The starting design is an 87-residue minibinder that lays its second and third helices across the strands of its target, a nuclear transport factor 2 family protein from Gammaproteobacteria.

Target sequence: MEELFKKYNAAWDALNPRAIADLYRLPCAISDSDGVNVFCDNLSLTKKLTKNCEDMASFGYLEAKFNILNQHSLDTDQVAVTIGWRIRTASQDIEFRALYICHQIEEKWYVYSANVYRGSFNNAYTTGD

Starting binder sequence: NSSKSYSAAELSEILNDLKSQSDISDEEAIIELVKLMERVMTEIAKLQEKLEKDPDNEEIEEEIEEYKKIFVEVLQYLREVIEEKEQ

The predicted pose of the binder on its target:
């Protein structure tokens, strides 16, 4: 999971929607502030990610950091992982969480479902904040 | 299989059954909830393919929205189970 999310983070830091889309499998789902959307082709997925990258650029996106908060192996080729995100912007830091369902296909890990929700970068109970 | 379709009512019933099971472990619940979420995604994808062939069909659009609501309900419960496990 660390390797997948390092690549995912780097693709977001580049604001490169095609690089981000390459880390998804099709069909896939993104649940965010625009609601639930299922993508069955690369064009529609890339169009969605282009919009999200443009929104982040408009907010003054600088870089993101991720923290793996939990990980559940569901079988040999499927994982549920919760990521804490911290995005530095020109004005303020933004924190949120995402629950990812990831699939392994031909020994490569892909995002199958990305589900963004409110939450902190760190697990407050484990950090003793 | 790919020919089997699940109605929104059937998927909602599966969710409610999972919520009411007192003898299921949190780990088993996570596995079943993820399977259910993937089933809902599959039904949405099938309907989107039908909509591509019939793009003005409001009935299909409304059906997609019903499955999206179930997706959100499954996701909310899945997060509750995962976050309770972290306490």
């Amino acid at each position: 999971m660390e390797e997948l999310f390092k690549k995912y983070n780097a693709a977001w830091d580049a604001l490169n929607p095609r690089a981000i889309a390459d880390l998804y499998r099709l069909p896939c789902a993104i649940s965010d502030s625009d609601g639930v959307n299922v993508f069955c082709d690369n064009l529609s997925l890339t169009k969605k990610l282009t919009k999200n990258c443009e929104d982040m650029a408009s907010f003054g996106y600088l870089e993101a950091k991720f923290n793996i908060l939990n990980q559940h192996s569901l079988d040999t080729d499927q994982v549920a992982v919760t990521i804490g995100w911290r995005i530095r912007t020109a004005s303020q830091d933004i924190e949120f969480r995402a629950l990812y369902i990831c699939h392994q296909i031909e020994e490569k890990w892909y995002v199958y479902s990305a589900n963004v929700y409110r939450g902190s970068f760190n697990n407050a109970y484990t950090t003793g904040d | 299989n790919s020919s089997k379709s699940y109605s929104a009512a059937e998927l909602s019933e599966i969710l409610n059954d999972l919520k009411s099971q007192s003898d299921i472990s949190d780990e088993e619940a996570i596995i079943e909830l993820v399977k259910l979420m993937e089933r809902v995604m599959t039904e949405i994808a099938k309907l989107q393919e039908k909509l591509e062939k019939d793009p003005d069909n409001e009935e299909i659009e409304e059906e997609i929205e019903e499955y999206k609501k179930i997706f959100v309900e499954v996701l909310q419960y899945l997060r509750e189970v995962i976050e309770e496990k972290e306490q």

Helix 2 runs from the target's His72 and Leu74 past Ile101 to Val38, and helix 3 returns over the target's Val36, Asn115 and Leu99. However plausible, all structures and binding effects described here are computed rather than measured.

## Round 1

Within the binder, Met37Glu, Ala45Gly and Arg79Phe decrease predicted affinity. Glu37 trades packing on the target's Ile101 for hydrogen bonds to its Ser113 and Asn115, while Phe79 spreads over more of the sheet. Burying a carboxylate, or placing flexible glycine in a helix, may outweigh these gains.

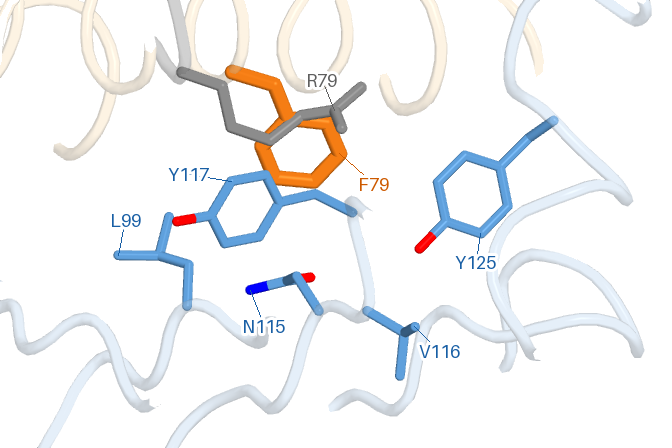
Arg79Phe, with the old side chain gray, the new one orange, and target residues including Leu99, Asn115 and Tyr117 blue. Only one of the repeated predictions is pictured each time, with dashes for its possible hydrogen bonds; the description keeps to bonds found in a majority of the models.

## Round 2

With Glu38Ala, Leu75Val and Ile82Arg, the binder's modelled hold loosens greatly. Ala38 cannot keep the hydrogen bonds to the target's Gln78 and His103, and position 82 leaves the target's Leu99 for Tyr117. The pose shifts, and binder Gln48 loses its hydrogen bond to the backbone of target Val38.

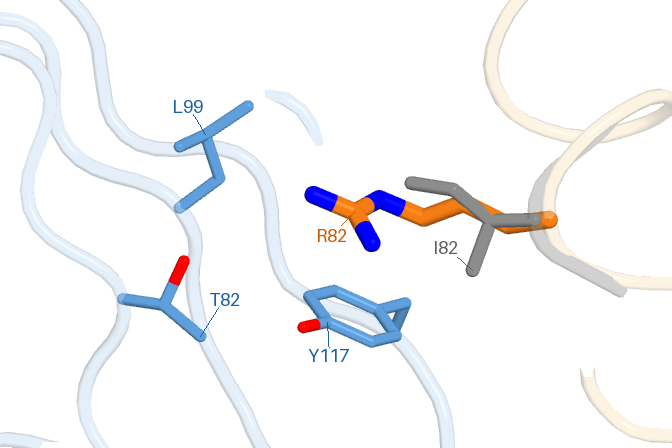
Ile82Arg near target Thr82, Leu99 and Tyr117, with the old binder overlaid on the new pose.

## Round 3

For the variant with Val34Ala, Phe71Tyr and Arg79Ile, the interface is predicted to bind better. Tyr71 keeps the ring against target Val36, reaches Ala29, and adds hydrogen bonds to the target's Ser113 and Asn115. Ala34 still meets target Leu74, and Ile79 target Tyr117. A neutral hydroxyl pairing with polar groups on the sheet is an attractive explanation, though no swap is tested alone. All three are carried forward.

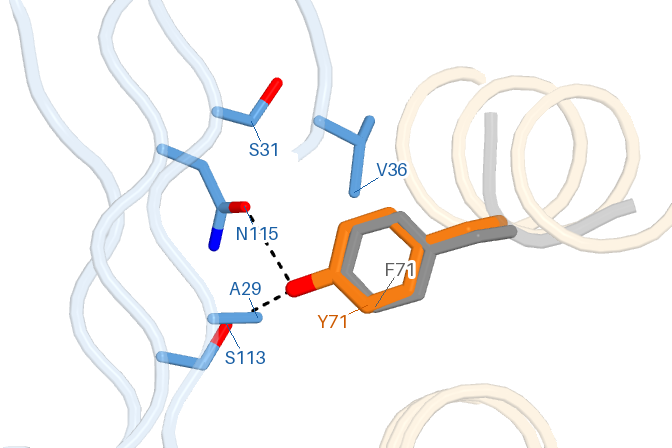
Phe71Tyr among target Ala29, Val36, Ser113 and Asn115.

## Round 4

Glu27Leu, Met41His and Leu75Phe give a binder expected to be looser than the best design so far. Leu27 forfeits a hydrogen bond to target His72. His41 gains one to target Tyr112 but gives up methionine's packing on the target's Cys28 and Val38. Phe75 touches more of the sheet, yet binder Tyr71 loses its bond to target Ser113, perhaps through crowding.

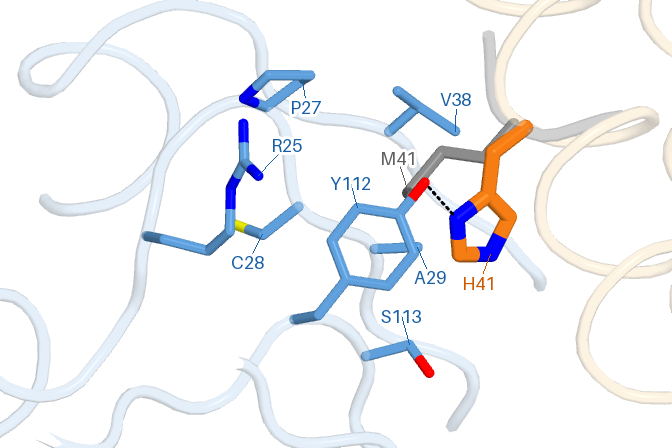
Met41His beside target Cys28, Ala29, Val38 and Tyr112.

## Round 5

The swaps Ala34Phe, Lys68Asp and Ile79Phe sharply decrease predicted affinity. The binder cannot be placed reliably, so contacts offer no explanation. On chemical grounds, aspartate cannot replace the hydrogen bond that Lys68 donates to the backbone of target Val36.

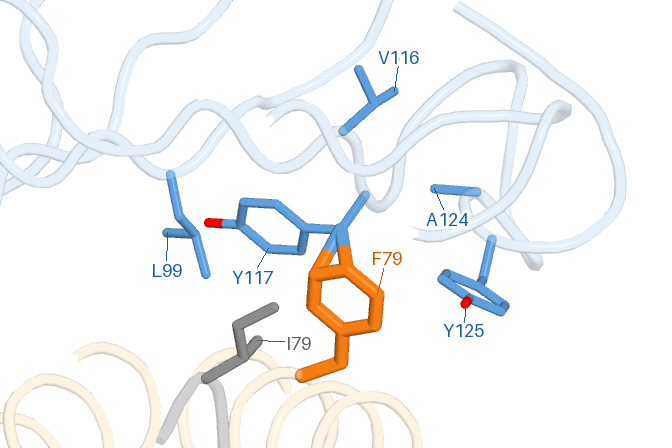
Ile79Phe with target Leu99, Val116 and Tyr117.

## Round 6

With Ile44Gln, Gln48Asp, Tyr71Lys and Glu86Ser, the computed hold becomes much weaker. Lys71 hydrogen-bonds to the target's Ser31 and Asn115 but lacks tyrosine's contacts with Ala29 and Ser113. Although Gln44 finds the backbone of target Val36, binder positions 48 and 68 both lose their bonds to that strand, and Ser86 releases target Asn70.

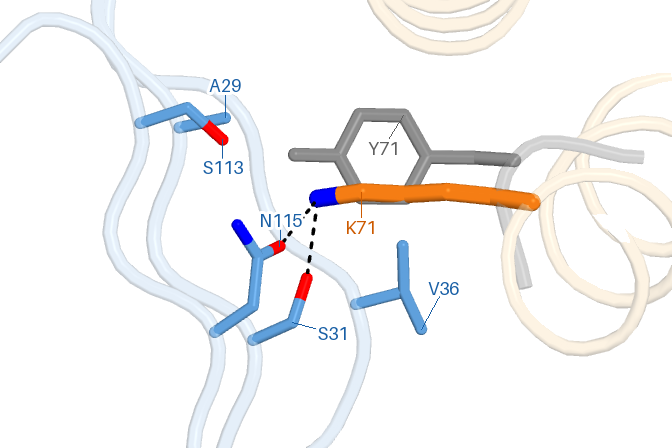
Tyr71Lys among target Ser31, Val36, Ser113 and Asn115.

## Round 7

The variant with Ile31Lys, Met37Leu and Gln76Ala is predicted to bind about as well as the round 3 design, which is retained. Lys31 still lies against target Leu74, presumably through its aliphatic stem. Leu37 only grazes target Ile101, and position 76 has no lasting contact before or after.

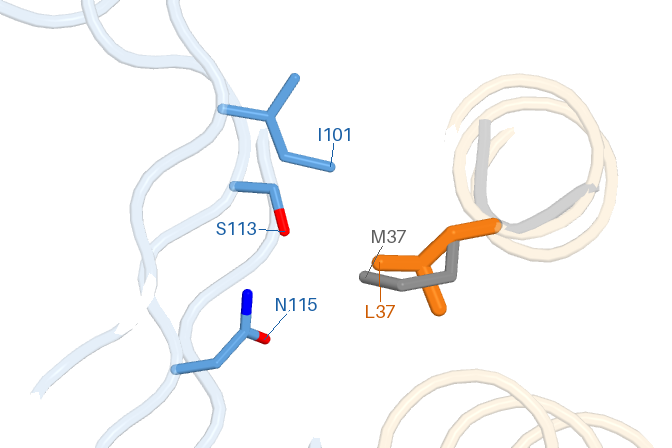
Met37Leu near target Ile101, Ser113 and Asn115.

## Round 8

Ile44Pro, Lys68Leu and Ile82Leu yield a binder expected to be far looser than the best design so far. Pro44 and Leu68 still meet target Val38 and Val36, respectively, but the bonds from positions 48 and 68 to the target backbone disappear. Proline may also distort helix 2, and Leu82 slips off target Leu99.

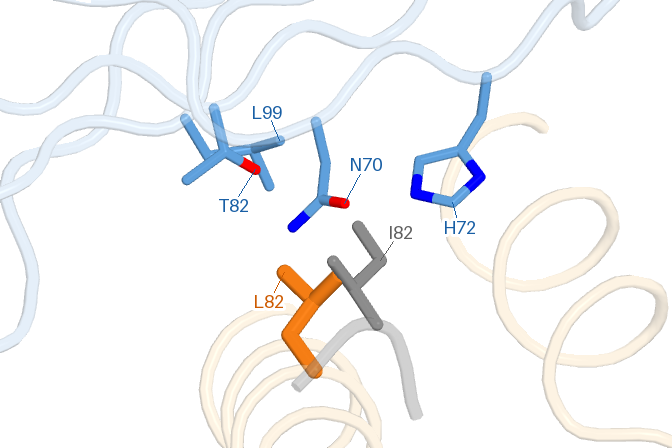
Ile82Leu near target His72, Thr82 and Leu99.

## Round 9

Together, Ile30Met, Ile44Tyr, Ala45Gln and Lys68Met greatly decrease computed affinity. Packing is plentiful: Gln45 reaches the target's Pro27 and Cys40, and Met68 covers its Val36 and Val38. Yet positions 48 and 68 again lose their hydrogen bonds, suggesting that nonpolar contact is a poor substitute along this strand.

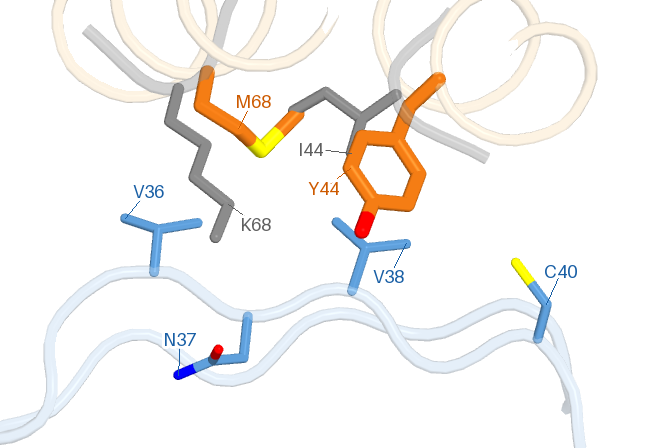
Lys68Met and Ile44Tyr along target Val36, Asn37, Val38 and Cys40.

## Round 10

With Glu38Ile, Glu49Lys, Val72Gln and Lys85Ala, the predicted hold tightens. Ile38 gives up a salt bridge with target Arg25 and rests on the target's Ile101 as well as Tyr112, a patch that plausibly suits a hydrophobic side chain. Gln72 settles against target Val36, Lys49 brushes target Cys40, and Ala85 leaves target His72. The credit cannot be divided, and all four swaps enter the best design so far.

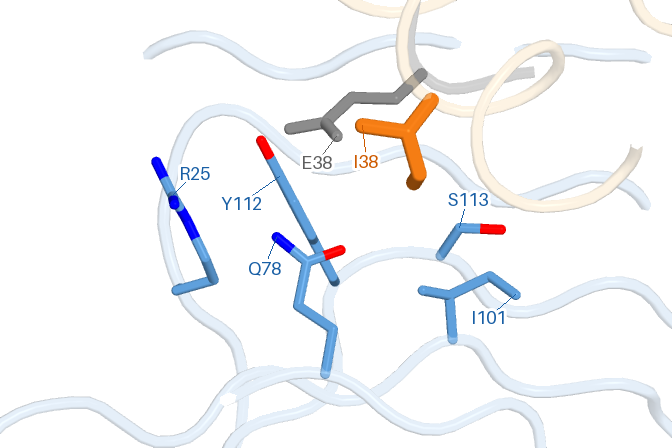
Glu38Ile among target Arg25, Ile101 and Tyr112.

## Round 11

For the variant with Ala34Gln, Ile44Val, Leu75Phe and Leu78Gln, modelled binding is far worse. Gln34 puts a polar amide among the target's Leu74, Ala80 and Ile101, while binder Ile30 and Met37 lose their packing, as though helix 2 were pushed away. Gln78 largely withdraws from target Leu99, and the broader contacts of Phe75 do not rescue the set.

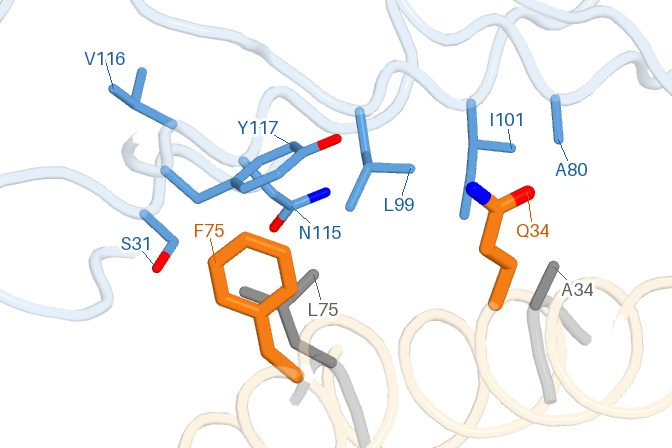
Leu75Phe and Ala34Gln with target Ala80, Leu99, Ile101 and Asn115.

## Round 12

Ala45Gly, Glu83Pro and Glu86Gln leave the binder looser, by prediction, than the best design so far. Gly45 no longer rests on target Pro27, and Gln86 loses a hydrogen bond to target Asn70 and a salt bridge with target Arg97. Glycine and proline both tend to destabilize helices, which may also contribute.

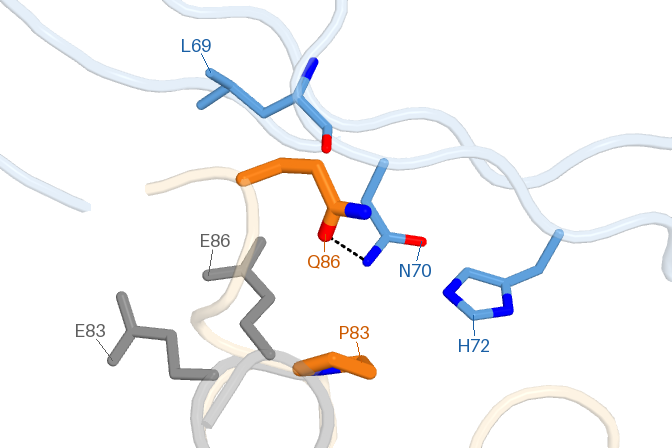
Glu86Gln and Glu83Pro near target Leu69, Asn70 and His72, with the old binder overlaid on the new pose.

## Round 13

Within the binder, Ile31Asp, Ala34Leu, Lys68Met and Leu75Thr strongly decrease predicted affinity. Asp31 scarcely reaches target Leu74, and Met68 cannot bond to the backbone of target Val36. Leu34 extends to target Ile101 while binder Ile38 loses it, so the larger side chain may simply displace a neighbor.

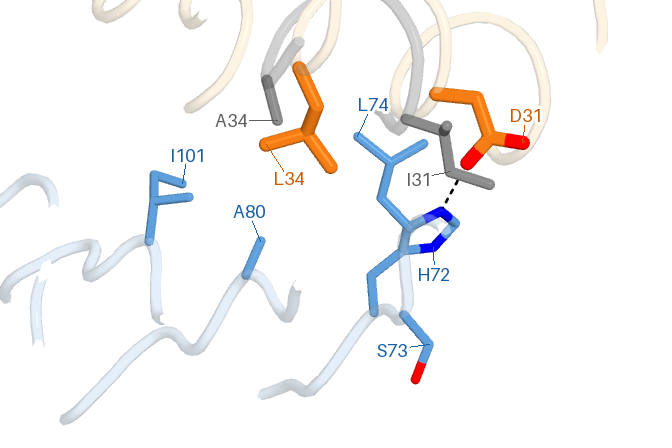
Ala34Leu and Ile31Asp beside target His72, Leu74, Ala80 and Ile101.

## Round 14

With Ile31Lys, Met37Leu and Glu86Asp, the modelled hold is essentially unchanged, and the swaps are not kept. Lys31 and Leu37 behave as in round 7. The shorter Asp86 retains the hydrogen bond to target Asn70 but not the salt bridge with target Arg97, which therefore seems dispensable.

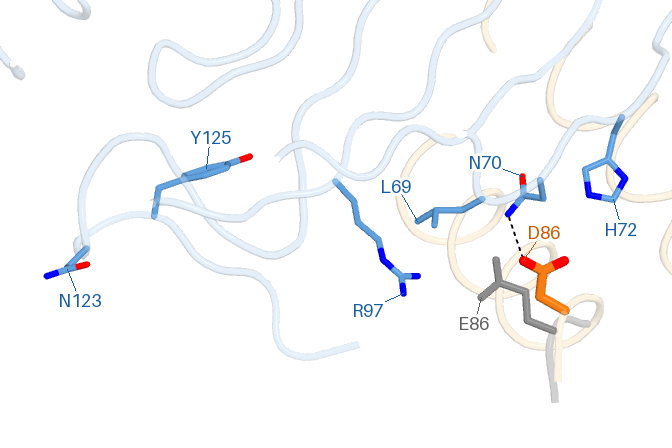
Glu86Asp near target Asn70 and Arg97.

## Round 15

The variant with Glu27Thr, Ala34Leu, Gln48Tyr and Lys68Met is predicted to bind much worse. Leu34 spreads across the sheet, but Thr27 loses target His72, and neither Tyr48 nor Met68 bonds to the target backbone. Once more, added bulk appears unable to repay lost hydrogen bonds.

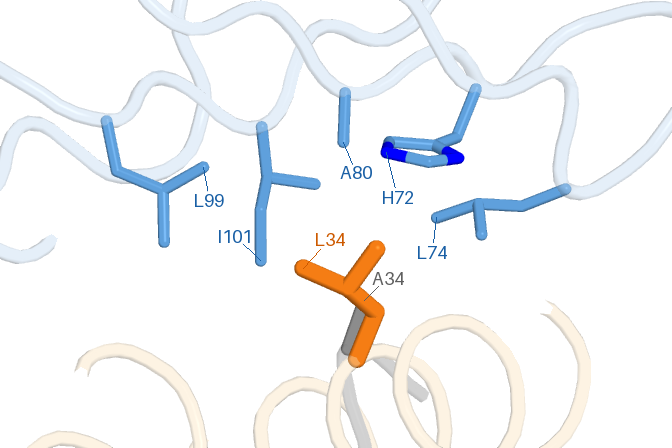
Ala34Leu among target Leu74, Ala80, Leu99 and Ile101.

## Round 16

Ala45Val, Glu83Ser and Glu86Met give expected binding on par with the best design so far, which stays in place. Val45 adds target Cys40 to its contact with Pro27, and Ser83 sheds only glancing contacts. Met86 exchanges polar bonds for packing on the target's Leu69, Asn70 and Asn123, so position 86 apparently needs no charge.

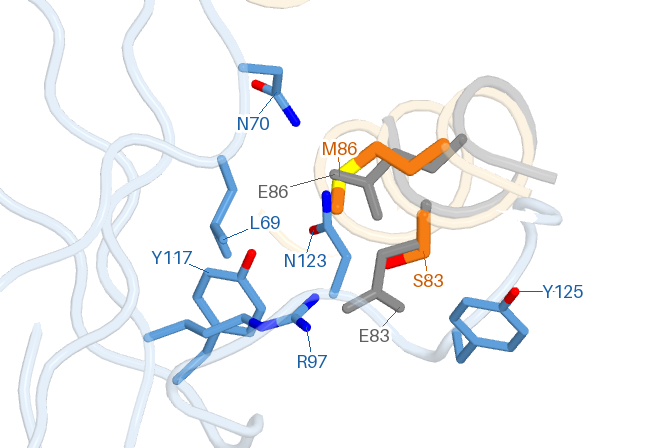
Glu86Met and Glu83Ser near target Leu69, Asn70, Arg97 and Asn123.

## Round 17

Ser5Thr, Met37Leu and Glu66Gln do not appreciably alter predicted affinity and are set aside. Binder positions 5 and 66 make no persistent contact, while Leu37 takes over methionine's packing on target Ile101. Either hydrophobic residue seems adequate there.

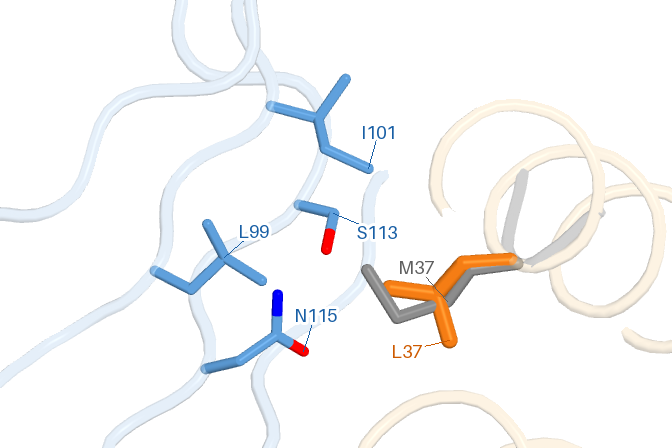
Met37Leu beside target Leu99, Ile101, Ser113 and Asn115.

## Round 18

With Glu27Thr, Ile30Asn, Lys68Phe and Gln87Asn, the computed hold loosens greatly. Asn30 supplies a hydrogen bond to target His72 as position 27 loses one, and Asn87 gives up only a faint contact. Phe68 covers the target's Val36 and Val38 but lacks lysine's bond to the backbone, a plausible part of the loss.

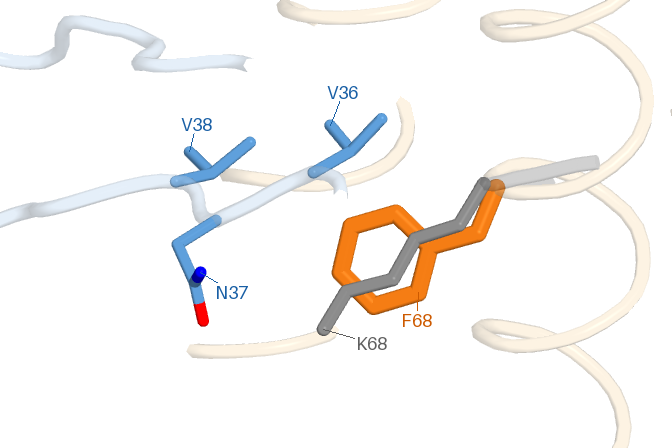
Lys68Phe against target Val36, Asn37 and Val38.

## What the target asks of a binder

The best design overall comes from round 10 and is predicted to bind better than the start, with a confidently modelled interface. It combines Val34Ala, Phe71Tyr and Arg79Ile with Glu38Ile, Glu49Lys, Val72Gln and Lys85Ala.

Final binder sequence: NSSKSYSAAELSEILNDLKSQSDISDEEAIIELAKLMIRVMTEIAKLQKKLEKDPDNEEIEEEIEEYKKIYQEVLQYLIEVIEEAEQ

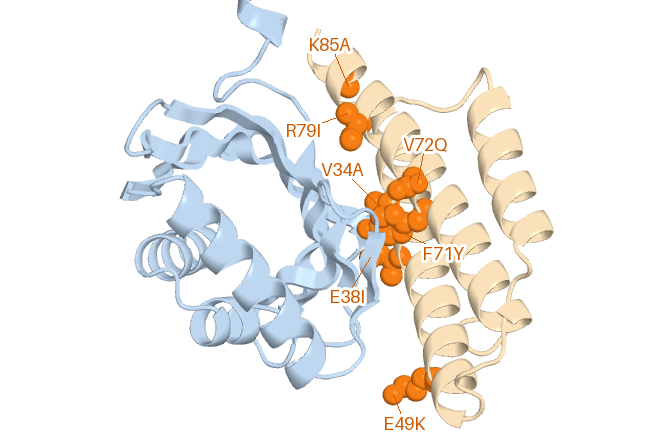
The final complex, with the target pale blue, the binder pale orange, and side chains that differ from the start as orange spheres.

The predictions favor two intact helices presenting a hydrophobic face, secured by a few hydrogen bonds. Binder Lys68 and Gln48 bond to the target backbone at Val36 and Val38, and every variant losing either bond fares far worse, although always with several swaps at once. Binder Tyr71 offers both a ring for packing and a hydroxyl for the target's Ser113 and Asn115.

Around these anchors, medium-sized nonpolar side chains are favored at binder positions 30, 37, 38, 41, 44, 75, 78, 79 and 82, covering target residues such as His72, Val38, Leu99, Ile101, Tyr112 and Tyr117. Binder position 34 appears best kept small, whereas positions 31 and 86 tolerate some variety and position 37 accepts leucine. With the same caution about grouped swaps, the predictions argue against bulk at 34, replacing Ile44 or Leu75, putting polar groups in the center of the hydrophobic face, and introducing glycine or proline into either helix.